User: The target is a DUF493 domain-containing protein from Flavobacteriales.

Target sequence: MAENFNNLDFQEIPDNYHTKEEFYKKFKERLENVEKFPTPYMFKFIYPSSEETMNRVKEIFKDVNPTYNYKASKNRKYTSISVNILAEDADQVIAFYKQVAEIKDVIML

Starting minibinder sequence: QNPLPEELLPERAYRLAQTSDKVARYLRENNPDPEEGRRRAEEFRAAVKNGDEKTLIKIAKELARQ

Predicted structure:
């Protein structure tokens, strides 16, 4: 495997790839290199506390038998949610990131 | 059974940088000490601007544990 880690240009990260497809193609390659599917996979998101946002996240994952864990920040302005699934393949993981990316104000970790 | 495989840490840092304004706001607002919140937010923004991947990975790990 090449030294892709050392070739990243963080100063241009949001626009460093010509398309989001190029970013996800690289992510798929790395994910397949480190995991043998099916595998447990944990998503972690942080968002301004909102039942609407929580419900949108839960709707996205509803059909994959998710386990959720929530923690509100000390001032309760933000919620952290962990979503654990048994991921069938890398494409499934990427599809979930793409869907959550459409939700306003969600930090994806 | 590694919760954060090192090969995936650059991707986590990249996702954080893609929403850098949201992350900086979170770091300021989620700290009970406003001065420390500002310092952490500025550390993050500098790391994004300078391409400091090690600091971005450190911050991603801290956020993932919250």
């Amino acid at each position: 495997m090449a030294e892709n880690f050392n070739n990243l240009d963080f100063q241009e990260i949001p626009d460093n790839y010509h398309t989001k497809e190029e970013f996800y193609k690289k992510f798929k390659e790395r994910l397949e290199n480190v995991e043998k599917f099916p595998t447990p996979y944990m998503f972690k998101f942080i968002y301004p506390s909102s039942e609407e946002t929580m419900n949108r996240v839960k709707e996205i994952f509803k059909d994959v038998n998710p386990t959720y864990n929530y923690k509100a920040s000390k001032n309760r302005k933000y919620t952290s949610i962990s979503v654990n699934i048994l991921a069938e393949d890398a494409d499934q993981v990427i599809a979930f990131y793409k869907q959550v990316a459409e939700i306003k104000d969600v930090i994806m970790l | 059974q590694n919760p954060l495989p090192e090969e995936l840490l650059p991707e986590r840092a990249y996702r954080l940088a893609q929403t850098s304004d949201k992350v900086a706001r979170y770091l300021r607002e989620n700290n009970p000490d406003p001065e420390e919140g500002r310092r952490r937010a500025e550390e993050f923004r500098a790391a994004v601007k300078n391409g400091d991947e090690k600091t971005l990975i450190k911050i991603a790990k801290e956020l993932a544990r919250q």

Model: All structures and effects on binding discussed here are computed, and none has been measured.

User: The first mutant combines Val23→Pro, Tyr26→Phe and Glu53→Arg. In binder helix 2, Val23 touches the target's Ile107, and Tyr26 lies against its Ile46, Tyr78 and Ile107. Glu53, in helix 4, has no lasting contact. What happens?

Model: Little change in binding is expected, so the starting design remains the template for further edits. Pro23 only grazes Ile107, Phe26 keeps the tyrosine's partners, and Arg53 hydrogen-bonds to the backbone of target Asp9. The hydroxyl at 26 may be dispensable, though opposing effects could cancel.

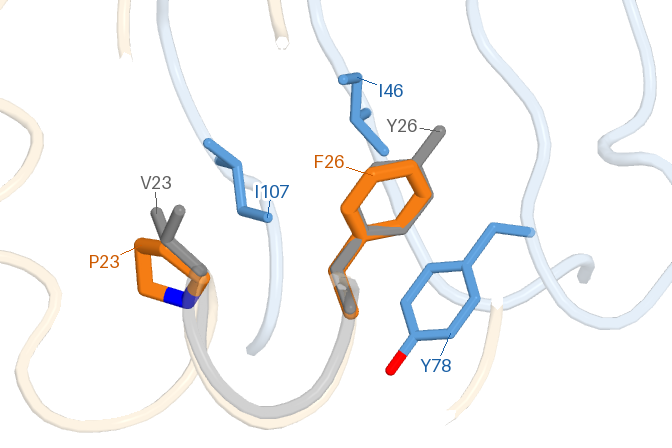
Tyr26→Phe and Val23→Pro beside Ile46, Tyr78 and Ile107, with old side chains gray, new ones orange and target residues blue. Dashes in these pictures mark polar contacts in a single prediction; the description keeps to bonds found in a majority of the models.

User: What about Ala17→Glu? This helix 1 alanine rests on target Ile13.

Model: It is expected to make no real difference, and the template stays. Glu17 has no stable partner on the target, which suggests the Ile13 contact contributes little.

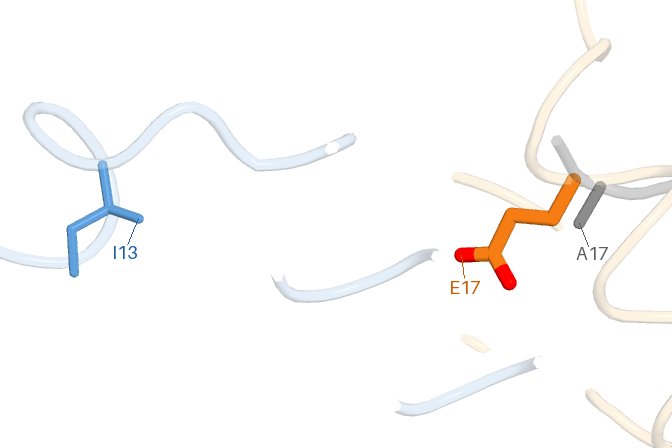
Ala17→Glu near target Ile13.

User: Gln66, at the binder's C-terminus, hydrogen-bonds through its backbone to target Lys44 and Ser80. How does Gln66→Met fare?

Model: Predicted binding is about the same, so Gln66 stays. Methionine keeps the Lys44 bond, loses the one to Ser80, and lies against Ile46, Ser73, Tyr78 and Ser80. Added packing at a mobile chain end may be worth little.

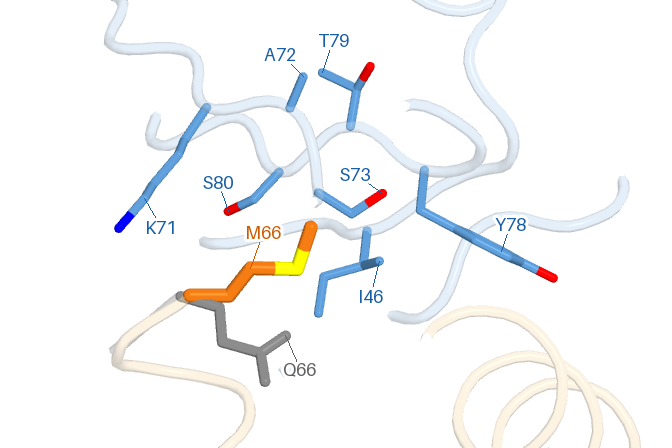
Gln66→Met with target Ile46, Ser73, Tyr78 and Ser80.

User: Next is Arg15→Leu in helix 1. The arginine touches target Tyr97 and Met108 and hydrogen-bonds to the backbone of Leu109.

Model: This is expected to help a great deal, and the mutant becomes the template. Leu15 nestles among Phe23, Phe27, Tyr97, Met108 and Leu109 of the target. Binder Arg12 also gains hydrogen bonds to target Tyr41, Tyr97 and the Met42 backbone. A compact, uncharged side chain probably suits this hydrophobic pocket, where burying a charge is costly.

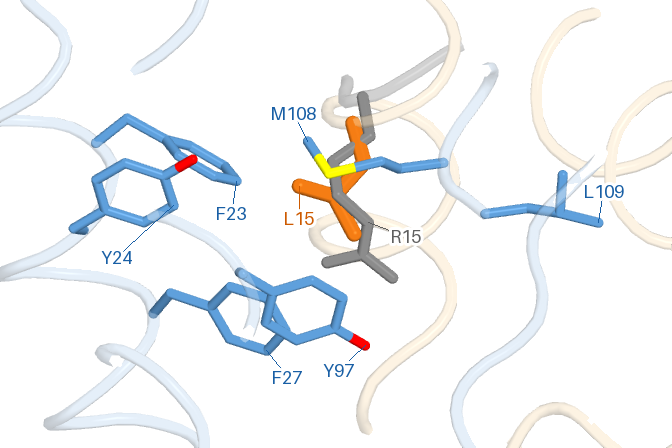
Arg15→Leu among target Phe23, Phe27, Tyr97, Met108 and Leu109.

User: And Tyr26→Val, at the binder ring that meets target Ile46, Tyr78 and Ile107?

Model: It is expected to hurt badly, and Tyr26 is retained. The prediction finds no reliable binding arrangement, so new contacts cannot be described. Valine is probably too short to cover a patch that tyrosine and phenylalanine both reach, and its branching is less favorable in a helix.

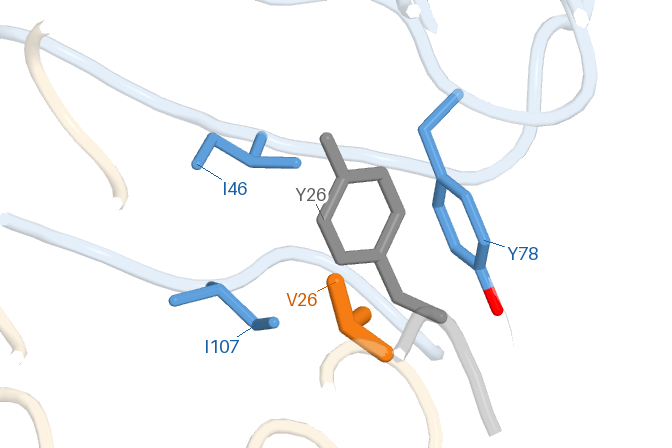
Tyr26→Val beside target Ile46, Tyr78 and Ile107.

User: Take Asn30→Thr with Leu56→Phe. Asn30, in helix 2, hydrogen-bonds to target Ser73, while Leu56, in helix 4, makes no regular target contact.

Model: The pair is expected to hurt severely and is dropped. Thr30 touches Ser73 and Tyr78 without the hydrogen bond, and Phe56 stays off the target. The lost bond could matter, or the larger ring could disturb the binder's own packing, but the two cannot be separated.

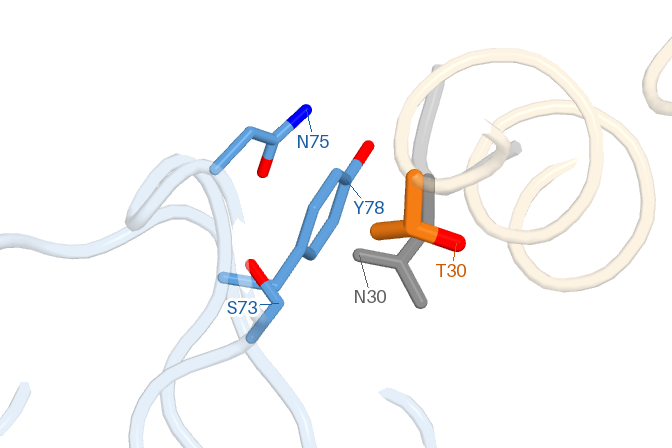
Asn30→Thr near target Ser73, Asn75 and Tyr78.

User: What of Leu16→Phe with Ala60→Gly? Leu16, in helix 1, touches target Leu109 and shares a backbone hydrogen bond with Met108. Ala60, in helix 4, just brushes Leu109.

Model: Together they are expected to hurt greatly, leaving the template unchanged. Both positions still meet Leu109, but the Met108 bond disappears, and binder Leu8 loses target Arg30 and Leu31. A bulky ring might displace helix 1, or glycine might loosen helix 4.

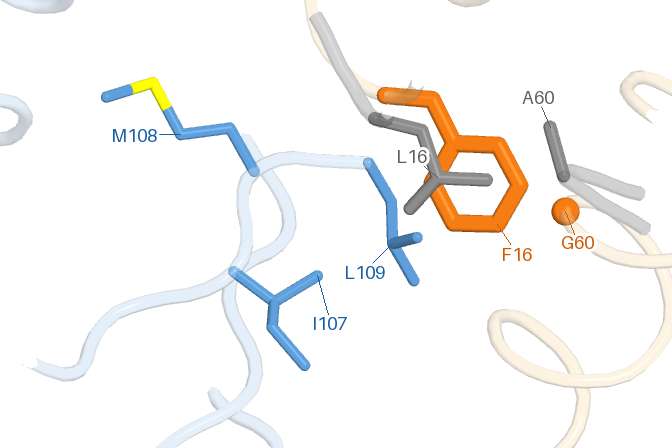
Leu16→Phe and Ala60→Gly near target Ile107, Met108 and Leu109.

User: How about Glu53→Lys alone, at the helix 4 position with no settled target partner?

Model: Lysine is expected to hurt, so Glu53 stays. It reaches target Glu12 and Ile13 and hydrogen-bonds to the Glu12 backbone. Those gains don't explain the result, and positive charge is a doubtful culprit, since the mutant containing Arg53 holds level.

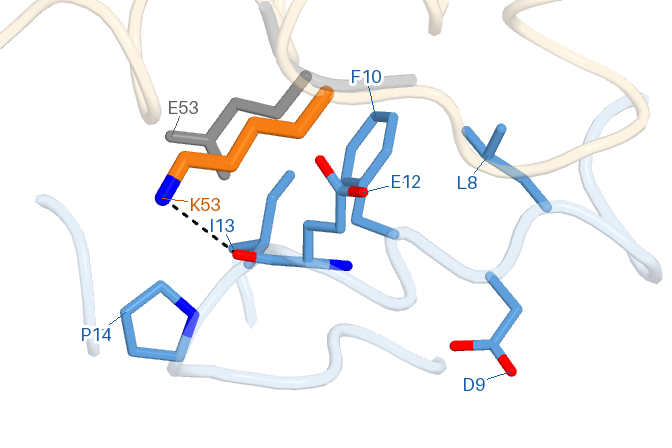
Glu53→Lys near target Glu12 and Ile13.

User: Glu29, in helix 2, hydrogen-bonds to target Tyr78 and, through its backbone, to Asn75. What does Glu29→Asp do?

Model: No appreciable effect is expected, and the template stands. Asp29 keeps both bonds and also rests against Tyr78, so either acid seems to serve. Binder Leu16 loses its bond to target Met108 here too, suggesting that bond is not essential.

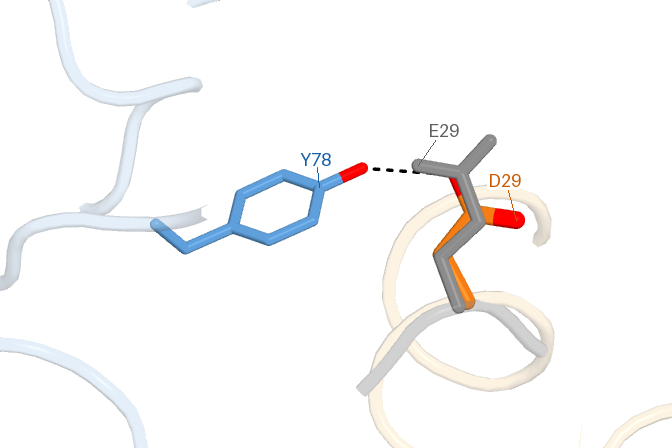
Glu29→Asp beside target Tyr78.

User: Consider Glu7→Met, Arg12→Val and Lys22→Trp. In helix 1, Glu7 touches target Val34 and bonds through its backbone to Arg30, while Arg12 hydrogen-bonds to Tyr41, Tyr97 and the backbones of Met42 and Leu109. Lys22, in helix 2, touches target Asp105 and Ile107.

Model: This combination is expected to hurt heavily and is set aside. The binder shifts on the target. Met7 keeps the old contacts, Trp22 lies against Lys104 and Asp105, and Val12 only touches Leu109. Valine cannot replace arginine's hydrogen bonding, a plausible cause, though the other edits may contribute.

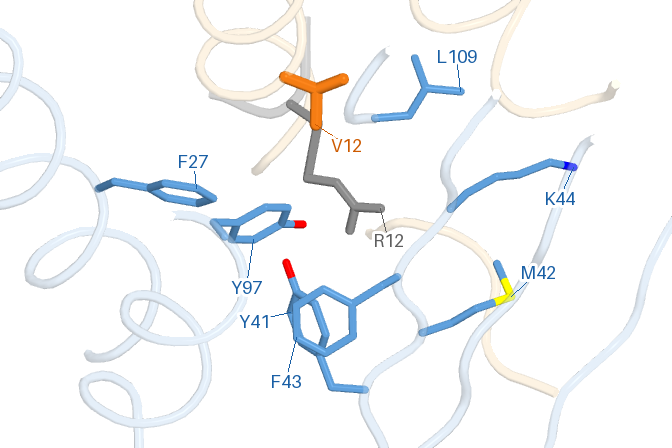
Arg12→Val near target Tyr41, Met42, Tyr97 and Leu109.

User: What about Leu15→Trp, Asn50→Leu and Glu53→Met? Leu15 fills the target pocket around Phe23, Phe27 and Tyr97. Neither Asn50, in helix 3, nor Glu53 has a consistent contact.

Model: The three are expected to hurt, and none is kept. Trp15 touches target Phe23, Tyr24 and Met108 but loses Phe27, Tyr97 and Leu109. Leu50 and Met53 merely skim target Glu12 and Ile13, respectively. Tryptophan may be too large to sit as leucine does, although its effect isn't isolated.

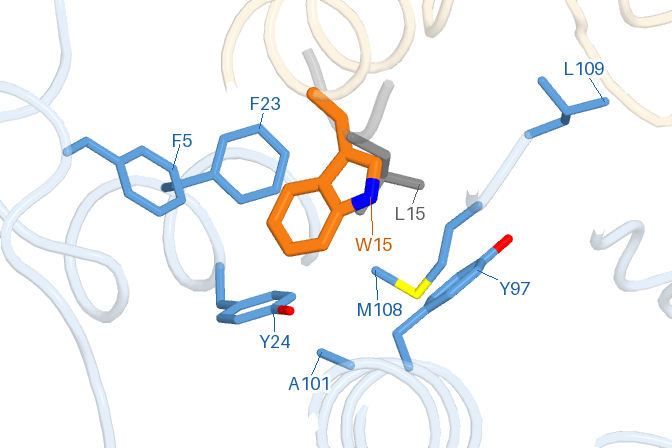
Leu15→Trp among target Phe23, Tyr24, Tyr97 and Met108.

User: Now Glu11→Pro, Leu15→Met and Tyr26→Phe. Glu11, in helix 1, touches target Phe27 and forms a salt bridge with Arg30. Leu15 occupies its pocket, and Tyr26 covers target Ile46, Tyr78 and Ile107.

Model: This mutant is expected to hurt considerably, so the template holds. Pro11 touches Phe23, Phe27 and Arg30 without the salt bridge, Met15 keeps the pocket contacts except Leu109, and Phe26 keeps its partners. Proline lacks the backbone NH that a helix uses for hydrogen bonding, making it a suspect, though an unconfirmed one.

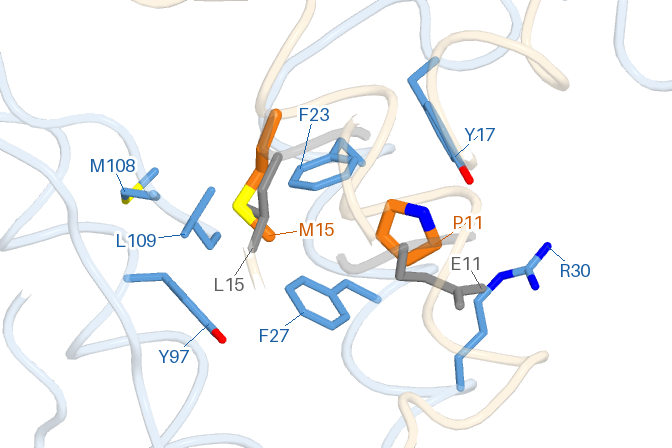
Leu15→Met and Glu11→Pro near target Phe23, Phe27, Arg30 and Tyr97.

User: How do Thr19→Lys, Lys49→Glu and Ala64→Trp fare? Thr19, in the loop after helix 1, lightly touches target Val106 and Ile107. Lys49, in helix 3, has no lasting contact, and Ala64, in helix 4, bonds through its backbone to target Lys44.

Model: They are expected to help, and all three enter the template. The binder settles into a shifted position, with Lys19 hydrogen-bonding to the backbones of target Ala101, Ile103 and Val106. Trp64 keeps the Lys44 bond and lies against Met42, Lys44 and Leu109, while Glu49 stays clear. Lysine's amine suits exposed backbone carbonyls and tryptophan covers nonpolar surface, so either could contribute.

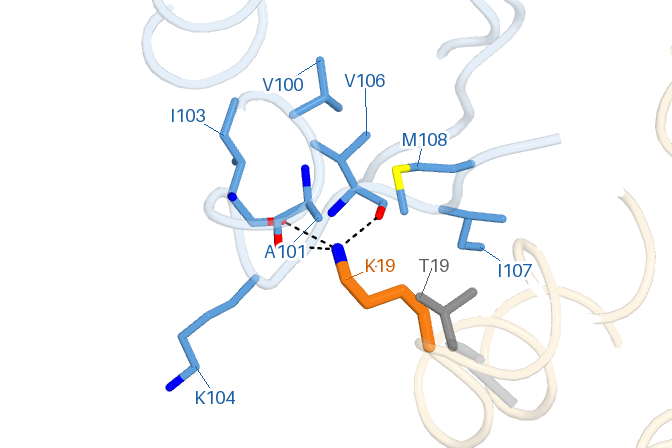
Thr19→Lys near target Ala101, Ile103 and Val106.

User: And Glu11→Phe? In this template, the glutamate touches target Phe23 and Phe27 and pairs with Arg30.

Model: Phenylalanine is expected to help and is carried forward. It gives up the salt bridge but contacts Tyr17, Phe23, Lys26, Phe27 and Arg30 on the target. Nonpolar packing against those rings and the hydrocarbon stems of lysine and arginine apparently outweighs the charge pair.

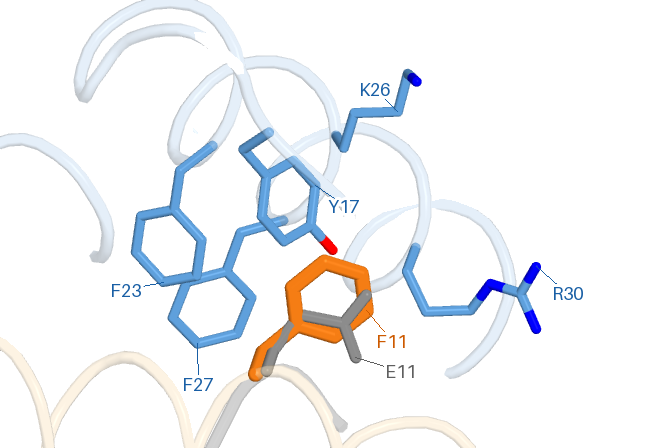
Glu11→Phe among target Tyr17, Phe23, Lys26, Phe27 and Arg30.

User: What happens with Tyr14→Gln and Arg45→Val? Tyr14, in helix 1, touches target Ile13, Pro14, Tyr17 and Phe23. Arg45, in helix 3, has no regular target partner.

Model: Binding is expected to stay much the same, and neither edit is adopted. Gln14 keeps only Phe23, and Val45 remains off the target. The tyrosine's wider reach seems to add little.

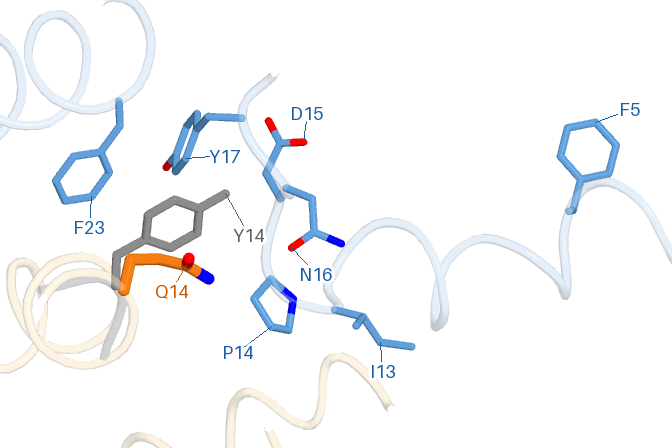
Tyr14→Gln near target Ile13, Pro14, Tyr17 and Phe23.

User: Binder Lys22 now forms a salt bridge with target Asp105 and touches Ile107. What about Lys22→Ala?

Model: The expected effect is negligible, so the template keeps Lys22. Ala22 simply touches Asp105, and binder Lys19 picks up Ile107. The salt bridge probably contributes little, as is common where water competes for the charges.

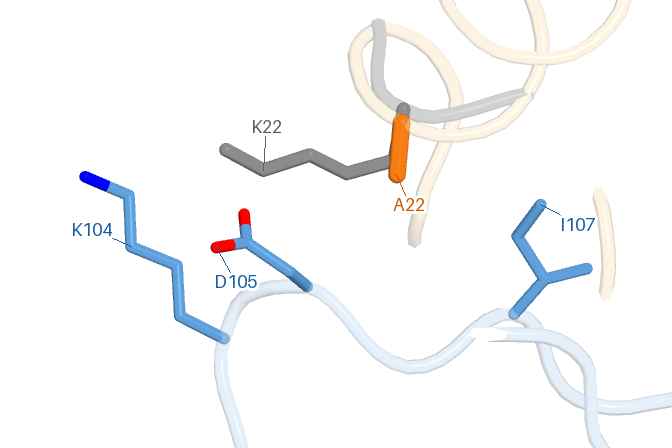
Lys22→Ala beside target Asp105 and Ile107.

User: What about Phe11→Met with Tyr14→Gln? Phe11 lies against target Tyr17, Phe23, Lys26, Phe27 and Arg30, and Tyr14 against Ile13, Pro14, Tyr17 and Phe23.

Model: This pair is expected to help and becomes the template. Met11 keeps the phenylalanine's partners, Gln14 touches Tyr17 and Phe23, and binder Glu7 gains a hydrogen bond to target Asn33. Flexible methionine may fit the surface more comfortably. Gln14 brings no gain alongside Val45, which points toward Met11, but the two could work together.

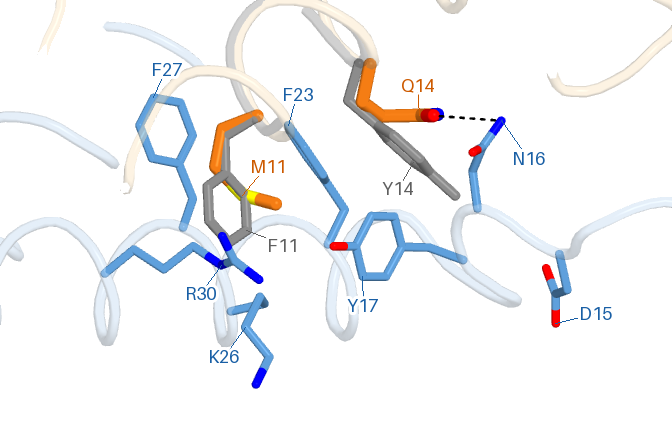
Phe11→Met and Tyr14→Gln near target Tyr17, Phe23, Phe27 and Arg30.

User: Which design is best overall?

Model: That last template, which carries Glu11→Met, Tyr14→Gln, Arg15→Leu, Thr19→Lys, Lys49→Glu and Ala64→Trp. It is predicted to bind far better than the starting design, with a confidently modelled interface.

Final sequence: QNPLPEELLPMRAQLLAQKSDKVARYLRENNPDPEEGRRRAEEFRAAVENGDEKTLIKIAKELWRQ

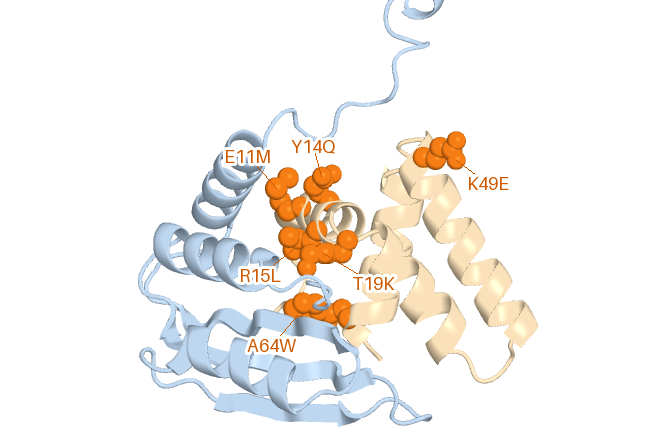
The final complex, with the target pale blue, the binder pale orange and side chains that differ from the start as orange spheres.

User: So what does this target want from a binder?

Model: The predictions favor nonpolar side chains from helix 1 against the target's Phe23 and Phe27: leucine at binder position 15, and methionine or phenylalanine at 11, with Leu8 alongside. They also favor an aromatic ring at 26 to cover target Ile46, Tyr78 and Ile107.

Around those anchors, the best design uses binder Arg12, Lys19 and Asn30 for hydrogen bonds, and Trp64 to cover target Met42, Lys44 and Leu109. Support for these is less direct, because each changes only alongside other edits. Binder positions 14, 17, 22, 29 and 66 appear more tolerant.

The predictions argue against arginine at 15, valine at 26 and lysine at 53. Proline at 11, valine at 12, tryptophan at 15 and glycine at 60 deserve caution, though they appear only in combinations. Extra contacts at the edges do not by themselves improve predicted binding.